# Redesigning an antibody Fv against a universal stress family protein

The target was a universal stress family protein from Alcaligenaceae.

Target sequence: MRTILVPVDGSESSLRAVRAAIKASNELGGATLHIITVQAPIVSGNVTRFFSAEAINDYYQDEGNNALLPAKTLVDEAGLAYDSKVIVGPVAHTITDYAKKNNCDLIIMGTRGLGSVTGLILGSVTTKVLSLTDIPITLIK

Starting Fv, with heavy (HC) and light (LC) chains each numbered sequentially: VH: EVQLVQSGAEVKKPGSSVKVSCKASGYNIVARHVHWVRQAPGQGLEWIGEILPLLNTLKYNQKFKDRATLTVDKSTSTAYMELSSLRSEDTAVYYCARRVKLLGMVLLVVWGQGTLVTVSS VL: DIQMTQSPSSVSASVGDRVTITCKASQSIDDYLAWYQQKPGKSPKLLIYKGYFLHSGVPSRFSDSGSGTDFTLTISSLQPEDFATYFCQQDYSDPLTFGGGTKVEIK

Folding the sequences together gives this model.
């Protein structure tokens, strides 16, 4: 049984990565899917000074859940088991740390290209992920 | 459960101001965008603006920029929309709504019940 | 501002009829279009965004099509509960703008 990580940012490009992961799982006779979204930390002293940690976390969870919802809908419709999580942290490091801690065999993620893409699919995030891990990565244009 | 409960109907004279309240329950109002939209009788919807206190976001439709003021009182979890220099064409149902953003599109999913503001002499 | 023009302004139809509502944008909005339903005296309810149903509770008799400037909402077999006003919305560019609405009346 393979374990596939699909980072999403709420863009259509990341949704194409989710579709690729569904196809890969079906072709393998079933896989464990992890669908995560990473929220960059709010580092403003004014935010942390005037707003509670609970309020700040509520913001992260809302933004992350909105990014996850289209992906979760597709995987639910495909009848596949998955874990999903909103994680706060530096984007590339968080992706690779999650993959390691959960023994993911494959990362499927989107990349920048013509006709794409807002949000997470920055060349720098993808480049950094590639430099941080030996786990196989499939990039979806 | 997320709910938005608005203040009651108001009758106002031309030239005055109105302040509509929108109380949020089930979440922290400072952490999520609140949008304001109005609907004149028999007409479509018209976007007024949005506010997110946590990131100091405040945007107005240019049509309303000089007359509308959006605020949030975090201690009571209540958003407010104030519209000044009222005219008869401001007669409408005013809604607050919570946004979601799906596939890059801003959408309005949780709505208050609406507040009828009638402007007449 | 991107203007959204709906037609017809109203339609009178019988239960079981196929109803088609159009929405035209003043410039291309790609697929950044949503459809709302509003029953009398109620706040609007989102049905469809970018060609996706919001959730599984949206009846399958609703469908949409189009991209660019011309969009349609179709109710394949009108039910009594579909008696409402329907609005399109764009978010391709600020400000958010809505169509003028189409009132569906059951004959």
């Amino acid at each position: 049984m393979r374990t596939i990580l699909v980072p999403v940012d709420g863009s259509e490009s990341s949704l194409r990565a989710v579709r690729a992961a569904i196809k890969a799982s079906n072709e393998l006779g079933g896989a464990t899917l992890h669908i995560i979204t990473v929220q960059a930390p709010i580092v403003s002293g004014n935010v942390t000074r005037f707003f509670s940690a609970e309020a700040i976390n509520d913001y992260y969870q809302d933004e992350g859940n909105n990014a996850l919802l289209p992906a979760k809908t597709l995987v639910d419709e495909a009848g596949l088991a998955y874990d999903s999580k909103v994680i706060v942290g530096p984007v590339a490091h968080t992706i690779t740390d999650y993959a390691k801690k959960n023994n993911c065999d494959l990362i499927i993620m989107g990349t920048r290209g013509l006709g794409s893409v807002t949000g997470l699919i920055l060349g720098s995030v993808t480049t950094k992920v590639l430099s941080l891990t030996d786990i196989p990565i499939t990039l979806i244009k | 459960e997320v709910q938005l409960v608005q203040s009651g109907a108001e009758v106002k004279k031309p030239g005055s101001s109105v302040k509509v309240s929108c109380k949020a329950s089930g979440y922290n109002i400072v952490a999520r965008h609140v949008h304001w939209v109005r609907q004149a009788p028999g007409q479509g919807l018209e976007w007024i603006g949005e506010i997110l206190p946590l990131l100091n976001t405040l945007k107005y439709n240019q049509k309303f920029k000089d007359r509308a003021t959006l605020t949030v009182d975090k201690s009571t979890s209540t958003a407010y929309m104030e519209l000044s220099s009222l005219r008869s064409e401001d007669t409408a149902v005013y809604y607050c709504a919570r946004r979601v953003k799906l596939l890059g599109m801003v959408l309005l999913v949780v709505w208050g019940q609406g507040t009828l503001v009638t402007v007449s002499s | 501002d991107i203007q959204m023009t709906q037609s017809p302004s109203s339609v009178s139809a019988s239960v079981g009829d196929r109803v088609t509502i159009t929405c035209k944008a003043s410039q291309s909005i790609d697929d950044y279009l949503a459809w709302y339903q509003q029953k009398p005296g109620k706040s609007p309810k989102l049905l469809i965004y970018k060609g996706y149903f919001l959730h599984s509770g949206v009846p399958s008799r609703f469908s949409d099509s189009g991209s660019g400037t011309d969009f349609t909402l179709t109710i394949s077999s009108l039910q009594p509960e579909d008696f409402a006003t329907y609005f399109c919305q764009q978010d391709y560019s600020d400000p958010l703008t809505f169509g003028g609405g189409t009132k569906v009346e059951i004959k």

Every structure and binding effect described here was predicted by computation, not measured.

## Candidate 1

HC N28I was paired with LC Y52G. HC Asn28, in CDR-H1, had made a backbone hydrogen bond to target Asp58, while LC Tyr52, in CDR-L2, lay against target Leu15 and hydrogen-bonded to Arg19.

The pair was predicted to be harmless but no improvement, so the starting design remained the running best. The isoleucine rested on target Glu54, Ala55 and Asp58, the glycine made no lasting contact, and HC Arg99 lost its salt bridge to target Glu63. Gains and losses may have cancelled.

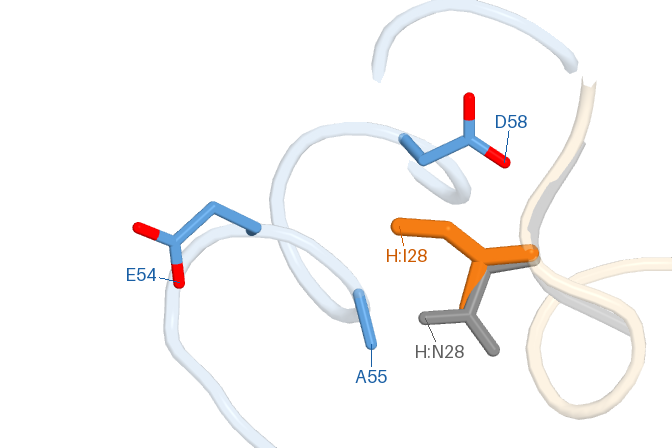
HC N28I with target Glu54, Ala55 and Asp58 (old side chain gray, new one orange, target residues blue). Here and below, any dashes link polar atoms that lie close in one sampled model; some don't hold up in repeat predictions, and the text doesn't count them.

## Candidate 2

HC R32Y replaced a CDR-H1 arginine that formed salt bridges with target Asp58 and Asp62. HC L102I altered a CDR-H3 leucine lying on target Asn66 and Leu69.

This candidate was predicted to bind more weakly and was dropped. The tyrosine still touched both aspartates, and the isoleucine added target Pro70. The extra packing probably could not repay the loss of charge pairing.

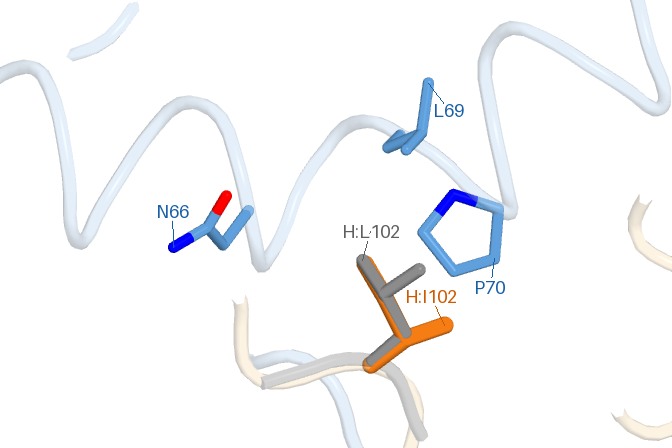
HC L102I with target Asn66, Leu69 and Pro70.

## Candidate 3

The mutations were HC N28R, L52M and V100N, with LC D31Y. HC Asn28 had bonded to target Asp58, HC Leu52 grazed target Tyr59, and HC Val100 contacted target Asn66. LC Asp31 sat near the similarly charged target Glu12.

The set was expected to hurt badly and was discarded. The arginine paired with Asp58, the methionine met Tyr59 and the asparagine hydrogen-bonded to Asn66, while the tyrosine scarcely reached Glu12. However, HC Leu102 left target Asn66 and Leu69, and HC Leu103 left target Pro70. That loosening of CDR-H3 may have outweighed the gains.

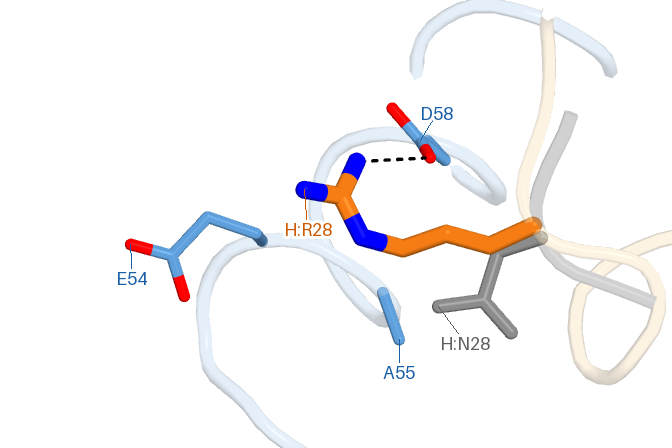
HC N28R with target Glu54, Ala55 and Asp58.

## Candidate 4

HC A31S and LC D31N changed the first CDR of each chain. HC Ala31 had rested on target Asp58 and Tyr59, and LC Asp31 still faced target Glu12.

Tighter binding was predicted, and this became the running best. The serine kept alanine's contacts and added a hydrogen bond to the backbone of target Ala55. The asparagine hydrogen-bonded to Glu12, plausibly turning repulsion into attraction with little change in size. Either mutation, or both, could have been responsible.

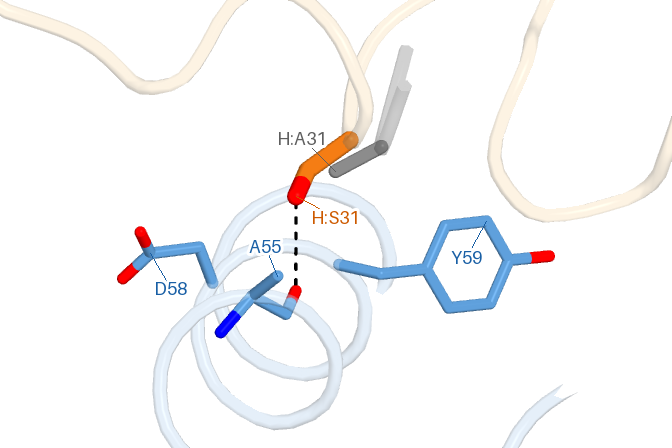
HC A31S with target Ala55, Asp58 and Tyr59.

## Candidate 5

HC N28V came with HC L54Y. Asn28 now only brushed target Ala55 and Asp58, whereas Leu54, in CDR-H2, nestled among target Val47, Phe51, Ala55, Ile56 and Tyr59.

The pair was predicted to be very harmful and was not kept. The complex could not be modelled reliably, so there were no new contacts to interpret. A bulky, hydroxyl-bearing ring may have fitted the leucine's hydrophobic niche poorly.

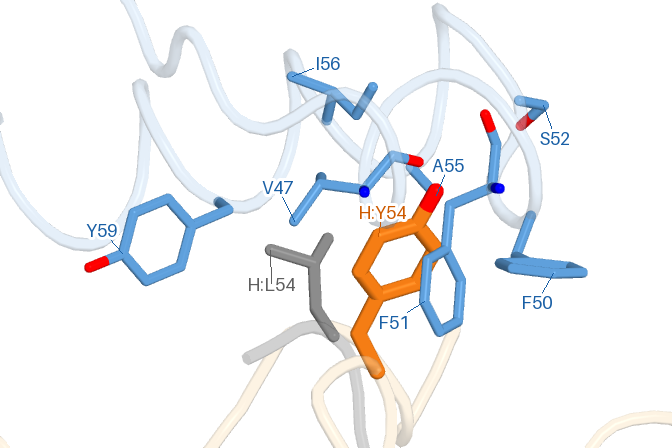
HC L54Y, overlaid on the running best's pose, with target Val47, Phe50, Phe51, Ser52, Ala55, Ile56 and Tyr59.

## Candidate 6

HC V30W, L52M and P53V were combined with LC F53S. HC Val30 had leaned on target Phe51. The other contacts were marginal: HC Leu52 with target Tyr59, HC Pro53 with target Phe51, and LC Phe53 with target Thr73 and Glu77.

Predicted binding was much weaker, and the running best stood. All three new HC side chains lay against the target, the tryptophan reaching Ala55, while the LC serine found no stable partner. HC Ser31 lost its hold on target Ala55, Asp58 and Tyr59, suggesting that added bulk had displaced CDR-H1.

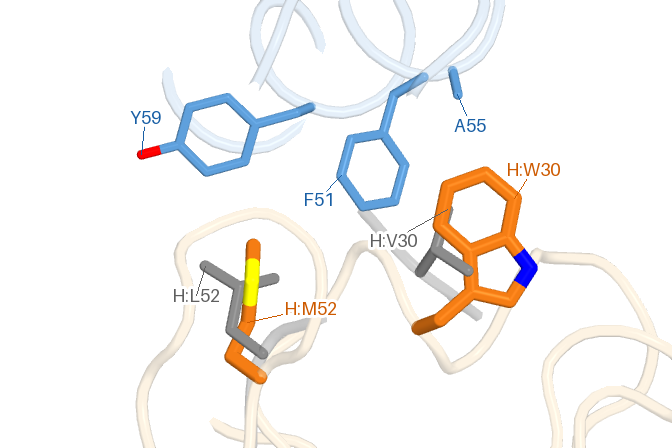
HC V30W and L52M with target Phe51, Ala55 and Tyr59.

## Candidate 7

HC V30W returned alongside HC P53M. Both original residues faced target Phe51, the valine closely and the proline only lightly.

These mutations were expected to hurt and were set aside. Both new side chains contacted Phe51, and the tryptophan again reached target Ala55. HC Ser31 lost the same contacts as before, which pointed toward crowding by the tryptophan, although both candidates also lacked the proline.

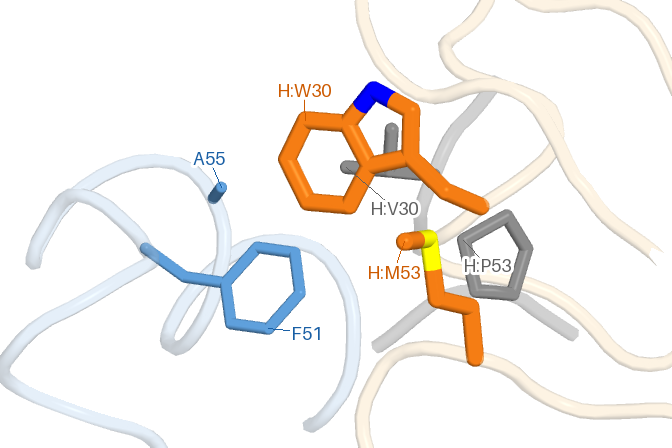
HC V30W and P53M with target Phe51 and Ala55.

## Candidate 8

HC V100F accompanied LC N31G, K50N and L54M. HC Val100 had touched target Asn66. LC Asn31 and Lys50 held target Glu12 by a hydrogen bond and a salt bridge, respectively, and LC Leu54 skimmed target Leu69 and Thr73.

The candidate was predicted to bind far more weakly and went no further. No dependable binding geometry emerged. Removing both polar partners of Glu12 was a plausible cause, but could not be separated from the other mutations.

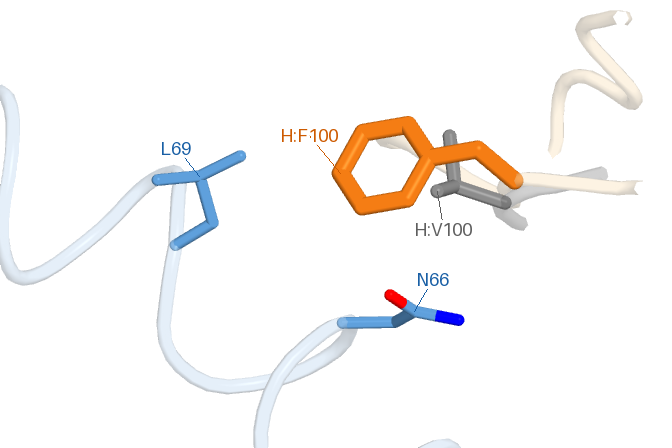
HC V100F with target Asn66 and Leu69.

## Candidate 9

HC P53M was tried with the framework mutation LC Y49M. The proline had just reached target Phe51, as had the tyrosine target Pro70.

The combination was predicted to be harmful and was dropped. HC Met53 settled against Phe51, LC Met49 made no persistent contact, and HC Leu54 slipped off target Ile56. The rigid proline may have helped shape CDR-H2, consistent with the setbacks in candidates 6 and 7.

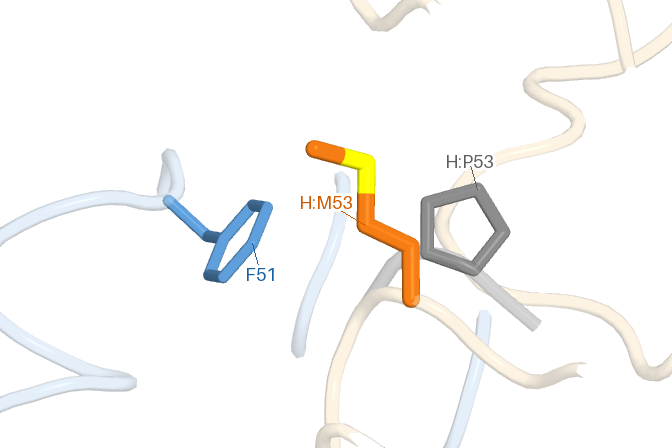
HC P53M with target Phe51.

## Candidate 10

This candidate carried HC S31T, L54F and V100T, plus LC F53I. HC Ser31 had bonded to the backbone of target Ala55, HC Leu54 filled its hydrophobic niche, HC Val100 met target Asn66, and LC Phe53 grazed target Thr73 and Glu77.

Together they were expected to hurt considerably, and none was retained. HC Thr31 hydrogen-bonded to target Asp58 instead, HC Thr100 bonded to target Asn66, and HC Phe54 gained target Ile42 but lost Ala55. LC Ile53 did not engage. These modest shifts did not explain so large a loss.

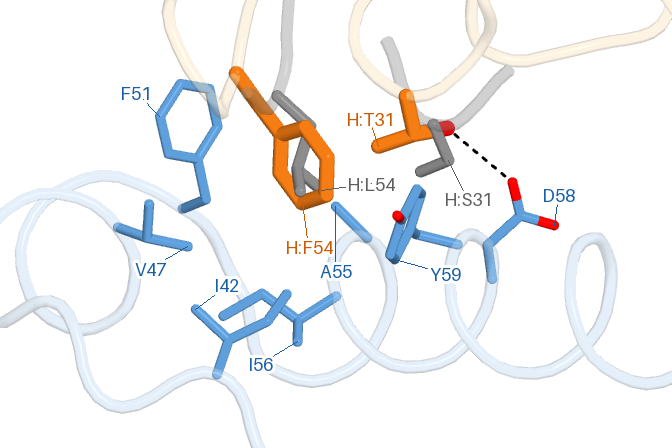
HC L54F and S31T with target Ile42, Val47, Phe51, Ala55, Ile56, Asp58 and Tyr59.

## Candidate 11

HC N28I reappeared, now with HC V100Q. Asn28 had only brushed target Ala55 and Asp58, and Val100 lay against target Asn66.

The pair was predicted to be helpful and gave a new running best. The isoleucine covered target Glu54, Ala55 and Asp58, while the glutamine both rested on Asn66 and hydrogen-bonded to it, as valine's side chain could not. Elsewhere, HC Ser31 switched its bond to target Asp58, and LC Phe53 gained target Leu15 and Pro70 as LC Tyr52 left Leu15. Fuller packing and the amide pairing may both have contributed.

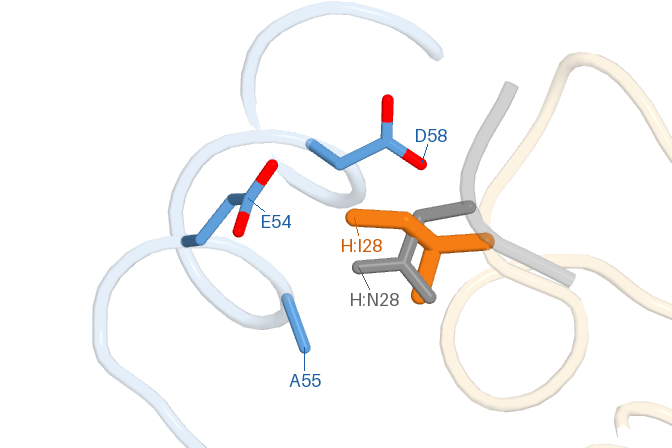
HC N28I with target Glu54, Ala55 and Asp58.

## Candidate 12

HC L54W was combined with HC K101Q. Leu54 still sat among target Val47, Phe51, Ala55, Ile56 and Tyr59, while Lys101, in CDR-H3, hardly met target Asn66.

Much weaker binding was predicted, leaving the running best unchanged. The Fv could not be placed with confidence. Like tyrosine and phenylalanine earlier, tryptophan may have been too large or flat for the leucine's site.

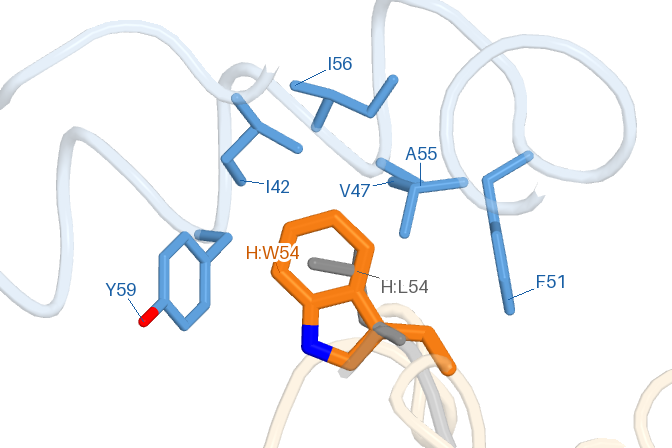
HC L54W with target Ile42, Val47, Phe51, Ala55, Ile56 and Tyr59.

## Candidate 13

HC I28R, R32Y and R99Q came with LC F53W. HC Ile28 had covered target Glu54, Ala55 and Asp58, HC Arg32 paired with target Asp58 and Asp62, and HC Arg99 had no stable partner. LC Phe53 lay on target Leu15, Pro70, Thr73 and Leu74.

This candidate was predicted to bind more tightly and became the running best. HC Arg28 formed a salt bridge with target Asp58, HC Tyr32 leaned on target Asp62, and the larger tryptophan occupied the phenylalanine's patch. Hydrogen bonds returned between HC Ser31 and target Ala55, and between LC Tyr52 and target Arg19. The new arginine may have compensated for the one removed at HC 32, which could explain the contrast with candidate 2.

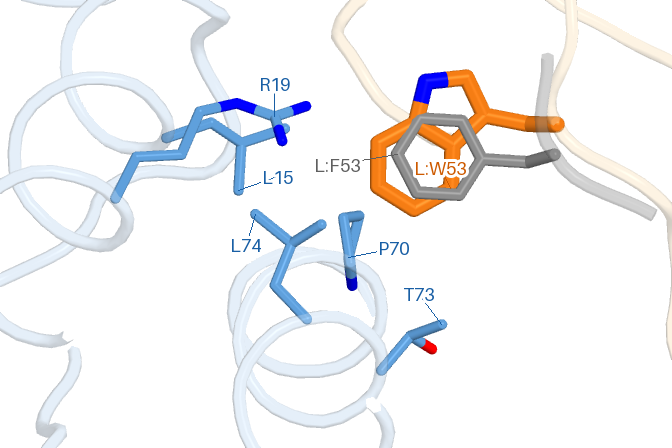
LC F53W with target Leu15, Arg19, Pro70, Thr73 and Leu74.

## Candidate 14

HC R28N, HC S31A and LC W53F restored starting residues, while HC G104E replaced a glycine just touching target Gly10 and Leu114. The arginine had paired with target Asp58, the serine bonded to Ala55, and the tryptophan covered the Leu15 patch.

The set was predicted to be strongly harmful and was rejected. No trustworthy complex was obtained. Losing those interactions, or forcing a charged side chain into glycine's space, could have been responsible.

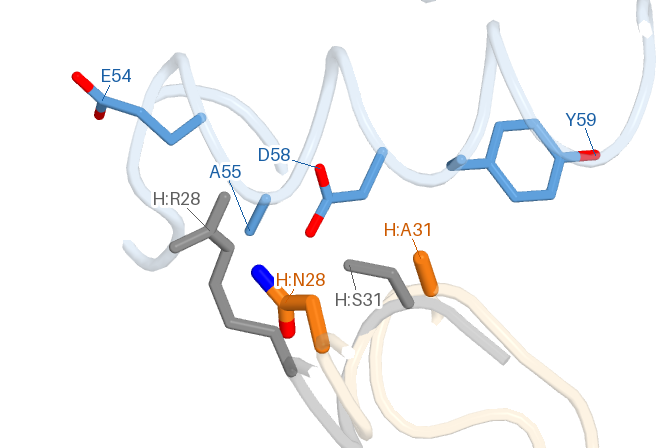
HC S31A and R28N, overlaid on the running best's pose, with target Glu54, Ala55, Asp58 and Tyr59.

## What the predictions favored

Candidate 13 was the overall best, with a confidently modelled interface and much tighter predicted binding than the start. It carried HC N28R, A31S, R32Y, R99Q and V100Q, plus LC D31N and F53W.

Final sequence: VH: EVQLVQSGAEVKKPGSSVKVSCKASGYRIVSYHVHWVRQAPGQGLEWIGEILPLLNTLKYNQKFKDRATLTVDKSTSTAYMELSSLRSEDTAVYYCARQQKLLGMVLLVVWGQGTLVTVSS VL: DIQMTQSPSSVSASVGDRVTITCKASQSIDNYLAWYQQKPGKSPKLLIYKGYWLHSGVPSRFSDSGSGTDFTLTISSLQPEDFATYFCQQDYSDPLTFGGGTKVEIK

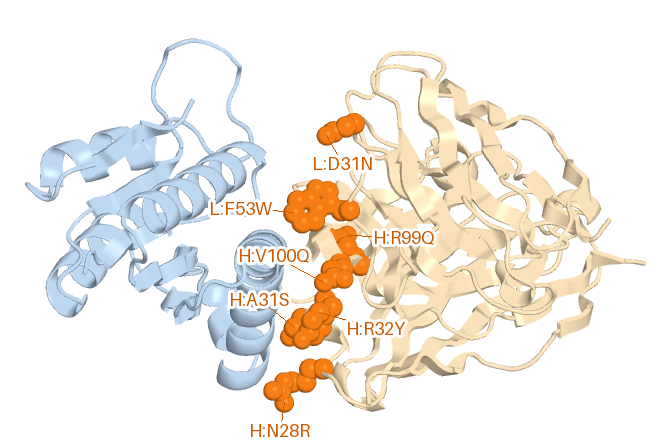
The final complex, with the target pale blue, the binder pale orange and side chains differing from the start as orange spheres.

No mutation was tried alone, so individual preferences remained inferences. For hydrophobic packing, the predictions favored leucine at HC 54 between target Phe51 and Tyr59, supported by HC Val30 and Pro53. They also favored HC Leu102 and Leu103 against target Leu69 and Pro70, and an aromatic residue at LC 53 over target Leu15 and Leu74.

At polar sites, they favored a CDR-H1 arginine for target Asp58, serine at HC 31 for the backbone of target Ala55, and LC Asn31 and Lys50 for target Glu12. Glutamine at HC 100 suited target Asn66, although a hydrogen bond there was no guarantee, since asparagine and threonine made one in rejected candidates.

The predictions argued against aromatics at HC 54, tryptophan at HC 30, replacing HC Pro53, and leaving target Glu12 unpartnered or beside an acidic residue. New contacts were generally a poor bargain when they dislodged HC Ser31 or HC Leu102.